# Design review: a minibinder against a Burkholderiaceae glutathione S-transferase

Target glutathione S-transferase: MKLVGPWLSGYTRRVGVTLNLLNIPFEHLPYHAYRQPERVAAFSPMKRVPALQLDDGQVLIDSGAIVDYLDSLVPAEQRLMPAGGPERVRAMQLVSYAAACYDKLARYCDELMLRPESHRLPHLQAGYLEQMQAGFGILNDAHAEPWLLGARISQADIMTVIAFQSAAVVMPHAITGDAFPRLARLAQHAMQSTAFSSTVPDLSDLQASGLVGTNGGA

Starting minibinder: GGRYREYYEKIVDLYNEIVETGLFSRSVLNALISVLDELGKKVEDPDLKSDVRSVFYIARVYVVYEKPPGTSTPDNQELLRRIEALYREVKRF

Backbone model:
């Protein structure tokens, strides 16, 4: 299998962590949608990451669909989502809060990187931050130790750790371990695994993103 | 000392601790983050402000992602060079 996208992409990192946890071998092709659009387009016509190319040449897109497929390749006891019932509904809702936080972070970052300051809408930026803080608050309160659902890691943990770490880098005053202490412990626990620590974004990718030096802000 | 002498001296002390220990320890990184956050609020010159914020952001990345602390890696050598360049720039003001 070939995973297309840089670790700077939180949804690409979600797929990478999933592949590591399920012990599924893959080749990582760290092509950027912005900087290498033709390389990404060779796998995905929409020029979006992540894209996962299967061994038969089929390409899957959308991290949610990809991780659902990957769960289907392993025995039920190894899966990263509950099989059904109230436990699955709870896991799906926690994933949804974490993904929504990441989506609002991405919109906030687009305003900083792509929009001239004179064309930014401060009330939208404030709204994105408020929504992230509400979502991280819900996730922080739900944490059941050592993982969000308790004893077993799930997609809720993967997406939450990625969203929280990404937001803490971009918004060092608003998204902190002091504000969300249970999420800070969750992230620290997750980082003890090479599944997470081997997917950290490269410093050069973070610098090239324009997030460095553009906003020390929220 | 210049306008920012207290901050210059703190950054130099942290730089020297990293060189002596060979480590970007969590405590040193957190102290650097705090110093650069305060300095970034005070600096008026846009180029110096940008350089302060750049090092602040990289130090945050190290803390958040728990990057390996040893100074021998190319990334950590580059961060060390950036900190030295920064305190020399701060001294000129």
């Amino acid at each position: 299998m070939k995973l297309v996208g840089p670790w700077l992409s939180g949804y690409t990192r979600r797929v990478g962590v999933t592949l590591n946890l399920l012990n599924i071998p893959f080749e990582h092709l760290p092509y950027h949608a912005y900087r290498q659009p033709e390389r990404v387009a060779a796998f995905s016509p929409m020029k979006r990451v992540p894209a996962l190319q299967l061994d038969d040449g089929q390409v899957l897109i959308d991290s949610g669909a990809i991780v659902d497929y990957l769960d289907s390749l392993v025995p039920a006891e190894q899966r990263l989502m509950p099989a059904g019932g109230p436990e699955r509904v709870r896991a799906m809702q926690l994933v949804s809060y974490a993904a929504a936080c990441y989506d609002k972070l991405a919109r906030y970052c687009d305003e900083l990187m792509l929009r001239p300051e004179s064309h930014r809408l401060p009330h939208l930026q404030a709204g994105y931050l408020e929504q992230m803080q509400a979502g991280f608050g819900i996730l922080n309160d739900a944490h059941a130790e050592p993982w969000l659902l308790g004893a077993r890691i799930s997609q809720a943990d993967i997406m939450t750790v990625i969203a929280f770490q990404s937001a803490a880098v971009v918004m060092p005053h608003a998204i902190t371990g002091d504000a969300f202490p249970r999420l800070a412990r969750l992230a620290q626990h997750a980082m003890q695994s090479t599944a997470f620590s081997s997917t950290v974004p490269d410093l050069s990718d973070l610098q090239a993103s324009g997030l460095v030096g553009t906003n020390g802000g929220a | 000392g210049g306008r920012y002498r207290e901050y210059y001296e703190k950054i130099v002390d942290l730089y020297n601790e990293i060189v002596e220990t060979g480590l970007f320890s969590r405590s040193v990184l957190n102290a650097l983050i705090s110093v650069l956050d305060e300095l970034g609020k005070k600096v008026e010159d846009p180029d110096l402000k940008s350089d302060v914020r750049s090092v602040f952001y990289i130090a945050r990345v190290y803390v958040v992602y728990e990057k390996p602390p040893g100074t021998s890696t190319p990334d950590n050598q580059e961060l060390l060079r950036r900190i030295e360049a920064l305190y020399r720039e701060v001294k000129r003001f």

## The site

The starting binder meets the target mainly through its third helix. Binder Tyr57, Ile58, Val61, Val64 and Tyr65 cover a largely hydrophobic surface that includes target Ala168, Val169, Val200, Pro201, Leu203, Leu206 and Val212. Beside it, binder Phe56 and Arg60 rest on target Pro172, and Asp37, from helix 2, hydrogen-bonds to target His173. The binder has 93 residues, so higher numbers always belong to the target.

Every structure and effect described here comes from computed models and comparisons between them, not from measurement. Each design is made from, and compared with, the parent sequence, meaning the best one so far.

## Helix 3 and the loop that follows it

For the Arg60Lys variant, binding to the target probably improves. Arginine at this helix 3 position hydrogen-bonds to the backbone of target Ala168 and lies against Pro172. Lysine keeps the charge and the proline contact but gives up the bond, while binder Glu66 gains contact with target Gln188. The slimmer side chain may fit more easily here. Lys60 is carried forward.

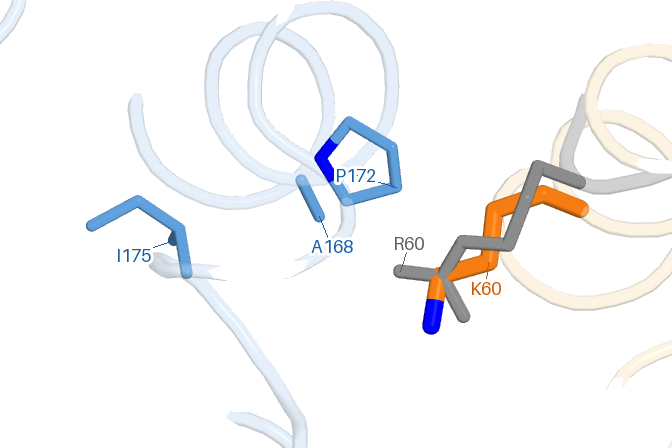
Arg60Lys beside target Ala168, Pro172 and Ile175, with the old side chain in gray, the new one in orange and target residues in blue. In every panel, a dashed line is a polar contact in that particular model; some don't hold up in repeat predictions, and the text doesn't count them.

Against the parent sequence, Tyr65Met likely loses on binding. At the end of helix 3, tyrosine spans target Gln165, Val169, Val200 and Pro201. Methionine misses Val169, and the binder shifts, drawing its Tyr57 away from Pro172 and Val212. A flexible chain seems a poor substitute for the broad ring, and Tyr65 stays.

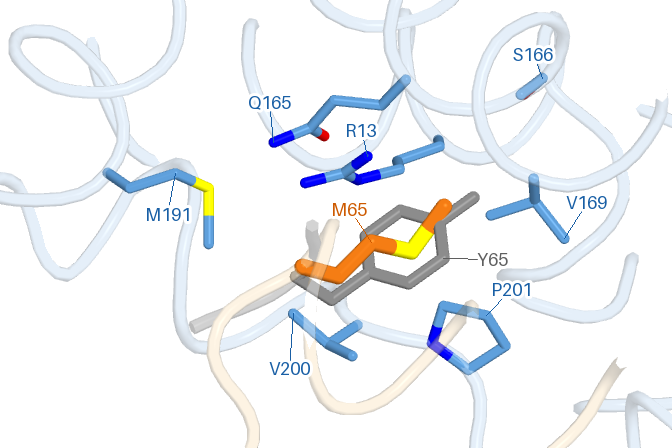
Tyr65Met among target Gln165, Val169, Val200 and Pro201.

If Ile18Val/Val61Tyr/Arg92Glu were made, binding would probably be improved. Binder positions 18 and 92, in helices 1 and 4, have no lasting contact with the target before or after. At 61, valine touches target Val169 and Leu206, whereas tyrosine reaches Val200, Leu203 and Leu206 and hydrogen-bonds to the backbone of Pro201 and Leu203. A ring tipped with a hydroxyl suits a hydrophobic surface edged by exposed backbone, making Tyr61 the likeliest contributor, although it is not tested alone. All three replacements enter the parent sequence.

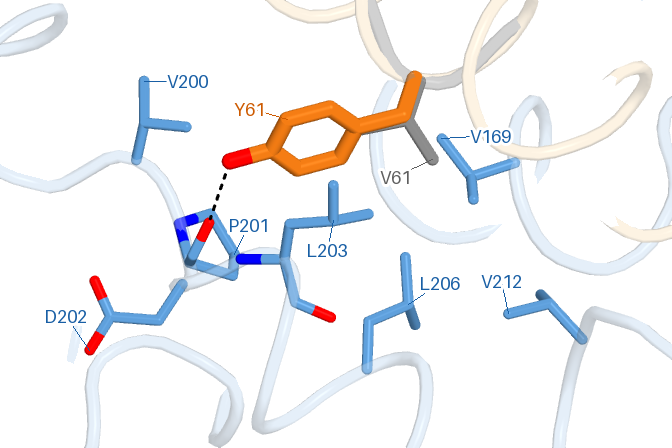
Val61Tyr with target Val169, Val200, Pro201, Leu203 and Leu206.

Following Phe56Tyr/Tyr61Val/Tyr62Lys, the binder is predicted to bind much less tightly. Position 56 stays on target Pro172, and neither residue at 62 engages the target. Valine at 61 returns to Val169 and Leu206, surrendering the backbone hydrogen bonds, and binder Glu66 leaves Met191. The reversal at 61 is the most plausible cause, though the other replacements may contribute. The design is set aside.

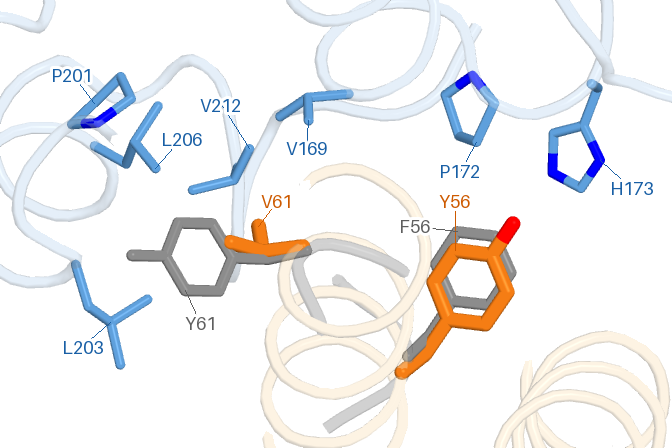
Tyr61Val and Phe56Tyr with target Val169, Pro172, Pro201, Leu203 and Leu206.

With Ser50Gln/Phe56Tyr/Glu66His, predicted affinity stays about where it was. Binder position 50 remains out of steady contact. Tyr56 adds target His173 to its Pro172 contact, and His66, in the loop after helix 3, adds Gln188 to Met191. These additions either matter little or are offset, and the parent sequence is kept.

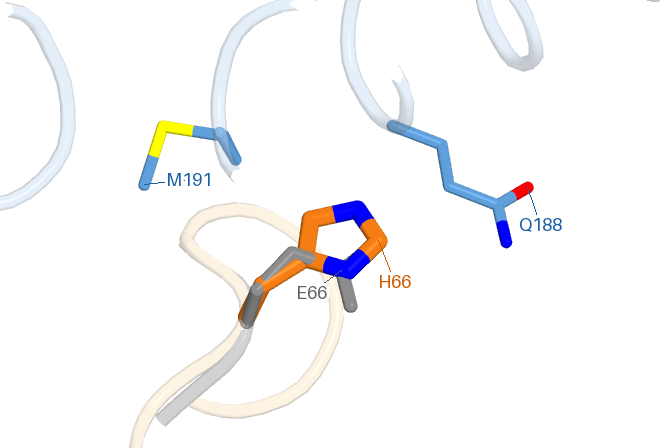
Glu66His next to target Gln188 and Met191.

The expected effect of Lys60Phe/Tyr61Val/Tyr62Leu is to weaken binding greatly. Phe60 covers target Val169 as well as Pro172, position 62 remains uninvolved, and Val61 again cannot bond to the backbone of Pro201 and Leu203. New contacts from binder Lys67 to Pro201 and Asp75 to Leu203 do not compensate, so nothing is retained. Another large loss involving Tyr61Val strengthens the inference that this tyrosine matters.

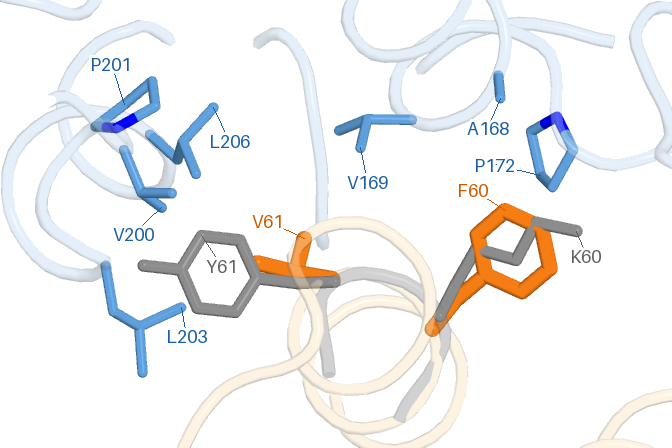
Tyr61Val and Lys60Phe near target Val169, Pro172, Pro201, Leu203 and Leu206.

For the Arg26Tyr/Ile58Phe/Tyr65Phe variant, binding probably deteriorates sharply. Position 26, in helix 2, loses a glancing contact with target Gln188, while Phe58 and Phe65 keep the partners of the residues they replace. The binder moves, however, and its Glu66 leaves Met191. Extra bulk against Leu203 or the missing hydroxyl at 65 could be responsible, but the contacts do not explain so large a loss. The parent sequence stands.

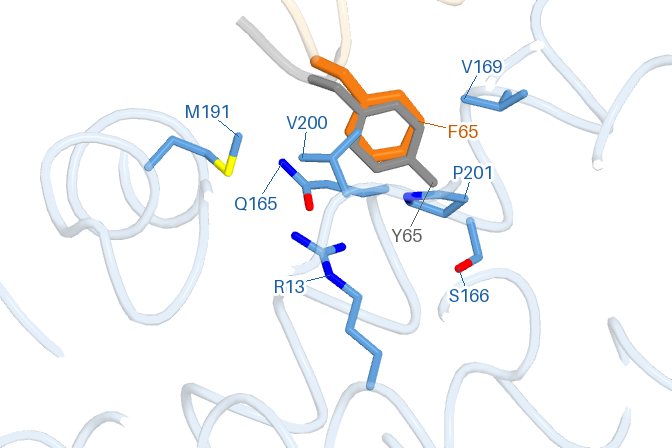
Tyr65Phe among target Gln165, Val169, Met191, Val200 and Pro201.

## Helices 3 and 4

Compared with the parent sequence, Phe56Tyr/Tyr57Ile/Arg82Tyr likely wins on binding. Tyr56 trades contact with target Pro172 for a hydrogen bond to the His173 backbone. At 57, a ring touching Pro172, Val212 and Gly213 gives way to a compact isoleucine against the aliphatic Leu206 and Val212. In helix 4, where Arg82 has no steady partner, Tyr82 hydrogen-bonds to Gln207 and the Gly213 backbone and lies along Gly213, Thr214 and Gly216. Glycines leave the backbone accessible to a flat ring, which may explain the fit.

The binder also repositions. Its Ser54 meets target Val212, and its Arg53 meets Leu112, though near the like charge of Arg120. Binder Lys60 leaves Pro172, Tyr61 leaves Val200, and Val64 loses its backbone bond to Gln165. No single replacement can take the credit, and all three are carried forward.

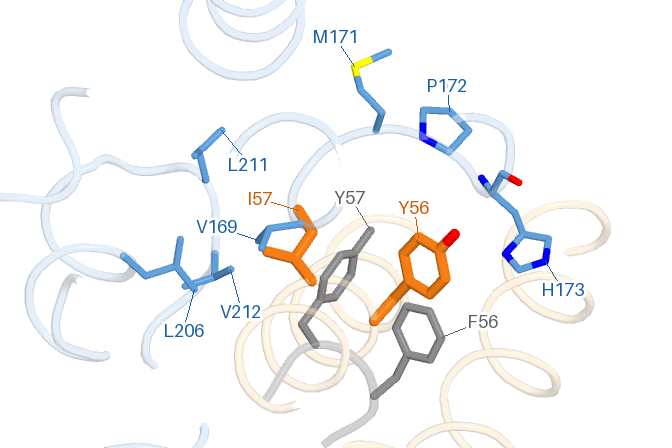
Tyr57Ile and Phe56Tyr with target Pro172, His173, Leu206 and Val212.

If Lys60Arg/Glu66Gln/Glu78Leu were made, binding would probably be compromised. In the parent sequence, Lys60 now hydrogen-bonds to the backbone of target Val169 and Met171. Arginine goes back to Ala168 and Pro172, and binder Tyr56 loses its His173 bond. Leu78, in helix 4, touches Leu203 and Gly217 but cannot bond to Gln207 as glutamate does, while position 66 stays marginal. The result agrees with the earlier preference for lysine, though position 78 may share the cost. None of these replacements is kept.

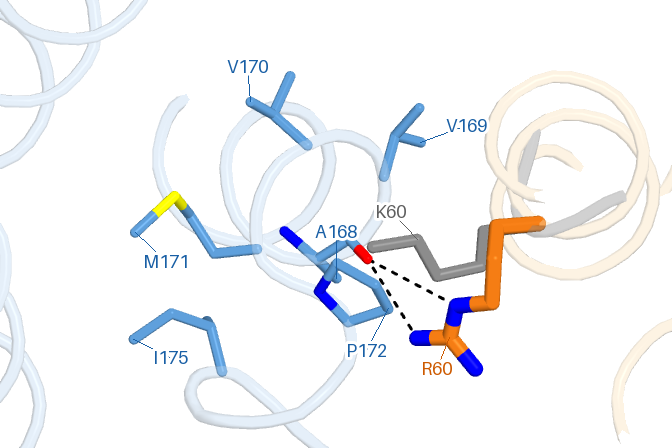
Lys60Arg beside target Ala168, Val169, Met171 and Pro172.

Following Asp51Lys, the binder is expected to bind about as tightly as the parent sequence. This helix 3 aspartate only grazes target Asn215, and lysine finds no steady partner. Tolerance of a charge reversal suggests that the position contributes little. Asp51 remains.

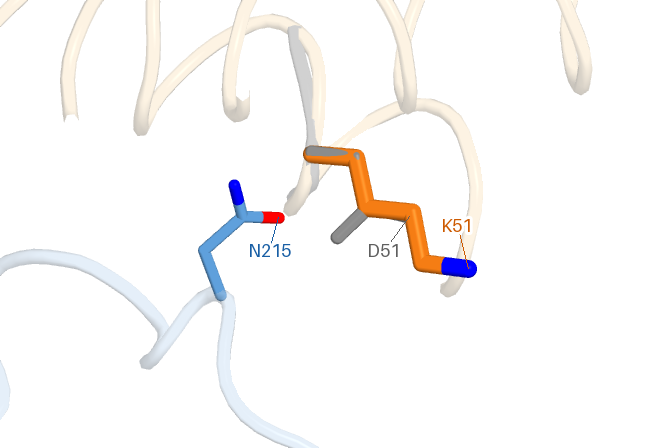
Asp51Lys near target Asn215.

With Glu78Asn, modelled affinity falls. Glutamate rests against target Leu203 and hydrogen-bonds to Gln207, while the shorter, neutral asparagine only brushes Leu203. As with Leu78, the Gln207 bond is lost, suggesting that this position needs both reach and a polar tip. Glu78 is retained.

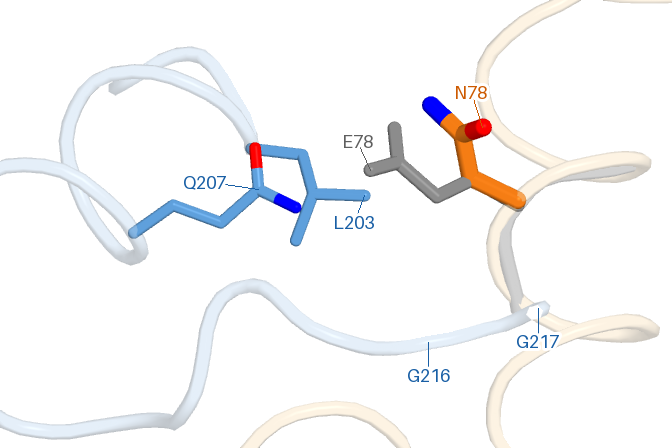
Glu78Asn with target Leu203, Gln207, Gly216 and Gly217.

## The helix 3 face and its flanks

The predicted effect of Asp37Ser/Tyr65Arg/Lys67Glu is to weaken binding severely. Ser37 no longer reaches target His173, and loop position 67 is out of contact either way. Arg65 bonds to the Val200 backbone and touches Asp202, but abandons Gln165, Val169 and Pro201. Binder Tyr56 and Lys60 also lose their bonds to His173 and Val169, respectively. Removing the ring from a mostly nonpolar patch plausibly contributes, as it seems to with methionine. The design is dropped.

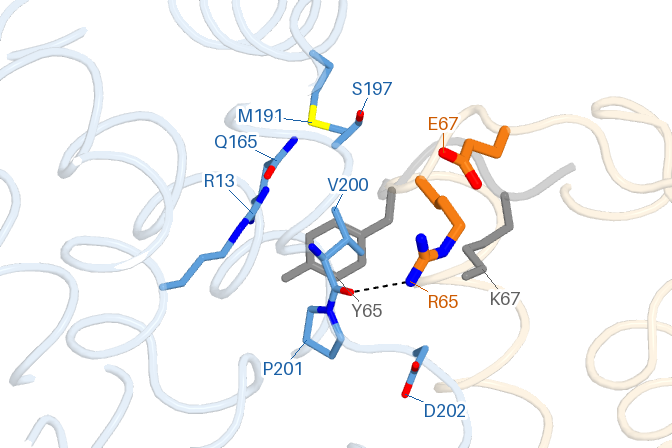
Tyr65Arg and Lys67Glu near target Gln165, Val200, Pro201 and Asp202.

For the Tyr65Phe/Glu66Gly/Tyr82Arg variant, binding probably deteriorates a great deal. Phe65 keeps the tyrosine's neighbours, and Gly66 gives up only faint contacts, although it may loosen the loop. The conspicuous change is at 82, where arginine scarcely reaches target Gln207 and lets go of Gly213, Thr214 and Gly216. The binder shifts, and its Tyr56 loses the His173 bond. This supports a role for Tyr82 without isolating it, and the parent sequence is unchanged.

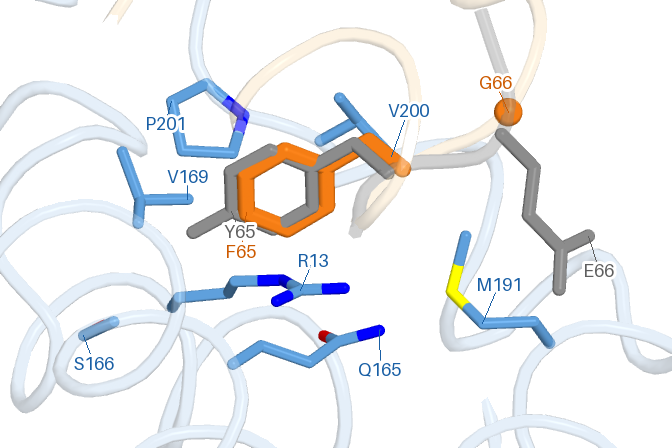
Tyr65Phe and Glu66Gly with target Gln165, Val169, Met191, Val200 and Pro201.

Set against the parent sequence, Ile57Phe likely loses on binding. Phenylalanine keeps target Leu206 and Val212 and adds Val169 and Leu203. Yet the binder is displaced: its Tyr56 and Lys60 move onto Pro172, while Arg53 leaves Leu112 and Ser54 comes off Val212. The ring apparently gains local contact at the expense of the overall fit, so Ile57 stays.

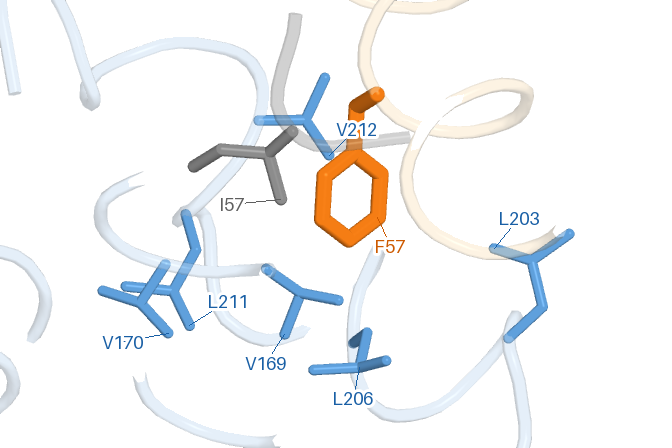
Ile57Phe among target Val169, Leu203, Leu206 and Val212.

If Asp37Gln/Lys60Val/Tyr65Phe were made, binding would probably suffer. Gln37 gains a hydrogen bond to target His173, and Phe65 covers the same residues as tyrosine. Val60 touches Val169, Pro172 and Val212 but has no amine to offer the backbone of Val169 and Met171. The binder settles differently, its Arg53 and Tyr56 now engaging Val212. Losing the lysine's bonds or the hydroxyl at 65 may outweigh these gains. The design is not adopted.

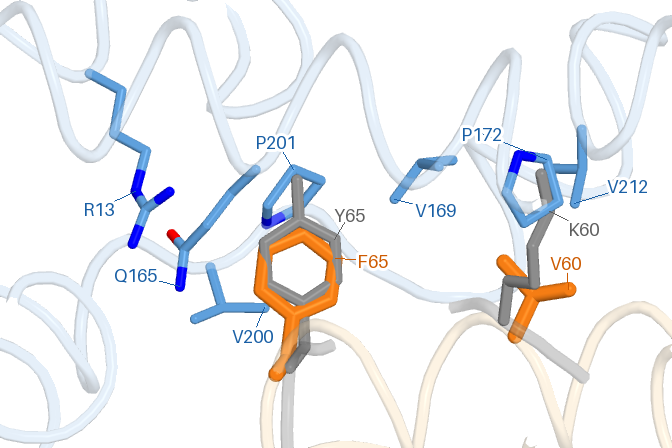
Tyr65Phe and Lys60Val with target Gln165, Val169, Pro172, Pro201 and Val212.

Following Tyr61Phe/Val64Ala/Tyr82His, the binder is predicted to hold the target far less tightly. Phe61 preserves the ring's packing but cannot bond to the backbone of target Pro201 and Leu203. Ala64 gains a bond from its backbone to Gln165, but loses valine's packing against Gln165, Ala168 and Val169. His82 keeps the Gln207 bond while leaving the glycine-rich loop. Each replacement removes something, so the loss cannot be apportioned, and none is kept.

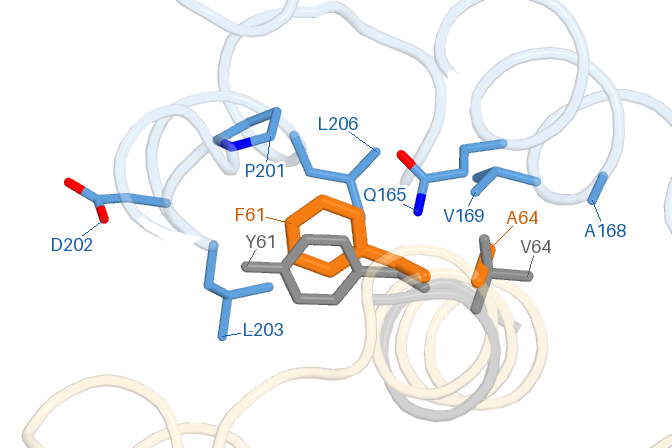
Tyr61Phe and Val64Ala beside target Gln165, Ala168, Val169, Pro201 and Leu203.

With Ser54Leu, computed affinity falls steeply. This helix 3 serine sits against target Val212 and hydrogen-bonds to the Gly213 backbone. Leucine still touches Val212 but loses the bond, and the binder shifts, separating its Arg53 from Leu112 and breaking the Tyr56 bond to His173. A small polar residue appears necessary for this close approach to the loop. Ser54 remains.

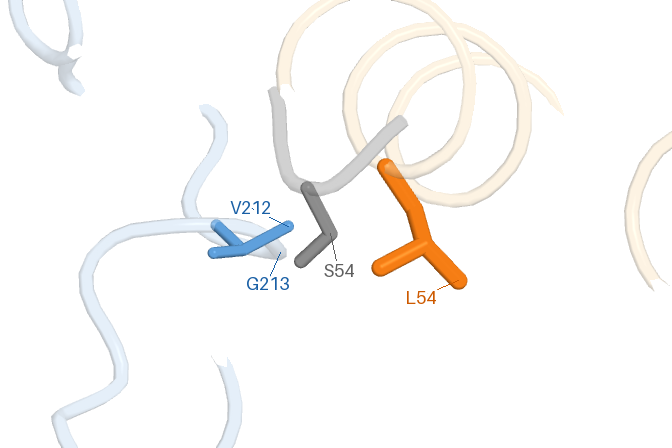
Ser54Leu against target Val212 and Gly213.

The expected effect of Tyr56Phe/Ile57Tyr/Lys60Arg is to weaken binding greatly. These replacements restore the starting residues. Phe56 exchanges the bond to target His173 for contact with Pro172, Tyr57 lies on Val170 and Leu211 instead of Leu206 and Val212, and Arg60 returns to Ala168 and Pro172. Binder Tyr82 is still present, so it apparently cannot sustain the interface without suitable helix 3 residues. The parent sequence is kept.

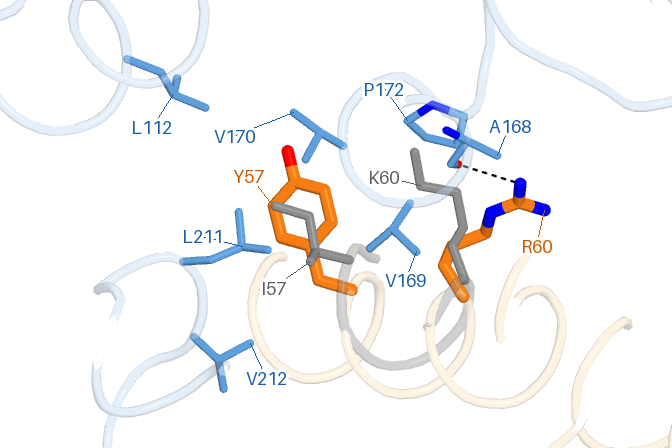
Ile57Tyr and Lys60Arg with target Ala168, Val170, Pro172, Leu211 and Val212.

## The whole interface

The best design carries Ile18Val/Phe56Tyr/Tyr57Ile/Arg60Lys/Val61Tyr/Arg82Tyr/Arg92Glu. It is predicted to bind far better than the starting binder, and its interface is modelled with confidence.

Its sequence: GGRYREYYEKIVDLYNEVVETGLFSRSVLNALISVLDELGKKVEDPDLKSDVRSVYIIAKYYVVYEKPPGTSTPDNQELLRYIEALYREVKEF

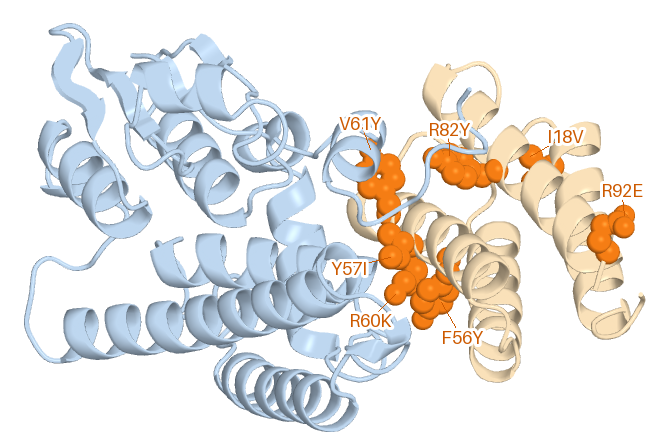
The final complex, with the target in pale blue, the binder in pale orange and side chains that differ from the start as orange spheres.

The predictions favor a binder that covers the hydrophobic surface around target Val169, Leu203, Leu206 and Val212 while hydrogen-bonding to the backbone at its edges. On helix 3, that means a tyrosine at 61 reaching Pro201 and Leu203, another at 65 spanning Val169, Val200 and Pro201, a compact aliphatic residue at 57, a small polar one at 54, and lysine at 60. Tyr56 and Val64 complete this face, though neither is tested alone. On helix 4, the predictions favor glutamate at 78 for target Gln207 and tyrosine at 82 along the glycine-rich loop. Single replacements support the choices at 54, 57, 60, 65 and 78, whereas those at 61 and 82 are inferred from combined changes.

The models argue against bulk at binder position 54, aromatic rings at 57, a shorter side chain at 78, and removing the tyrosines at 61, 65 or 82. Even phenylalanine at 61 or 65 appears only in designs predicted to bind more weakly, though always alongside other replacements. Positions 50, 51 and 66 look more tolerant, and nothing shows that Val18 or Glu92 helps. Added contact is a poor guide when it pushes the rest of the binder off its partners.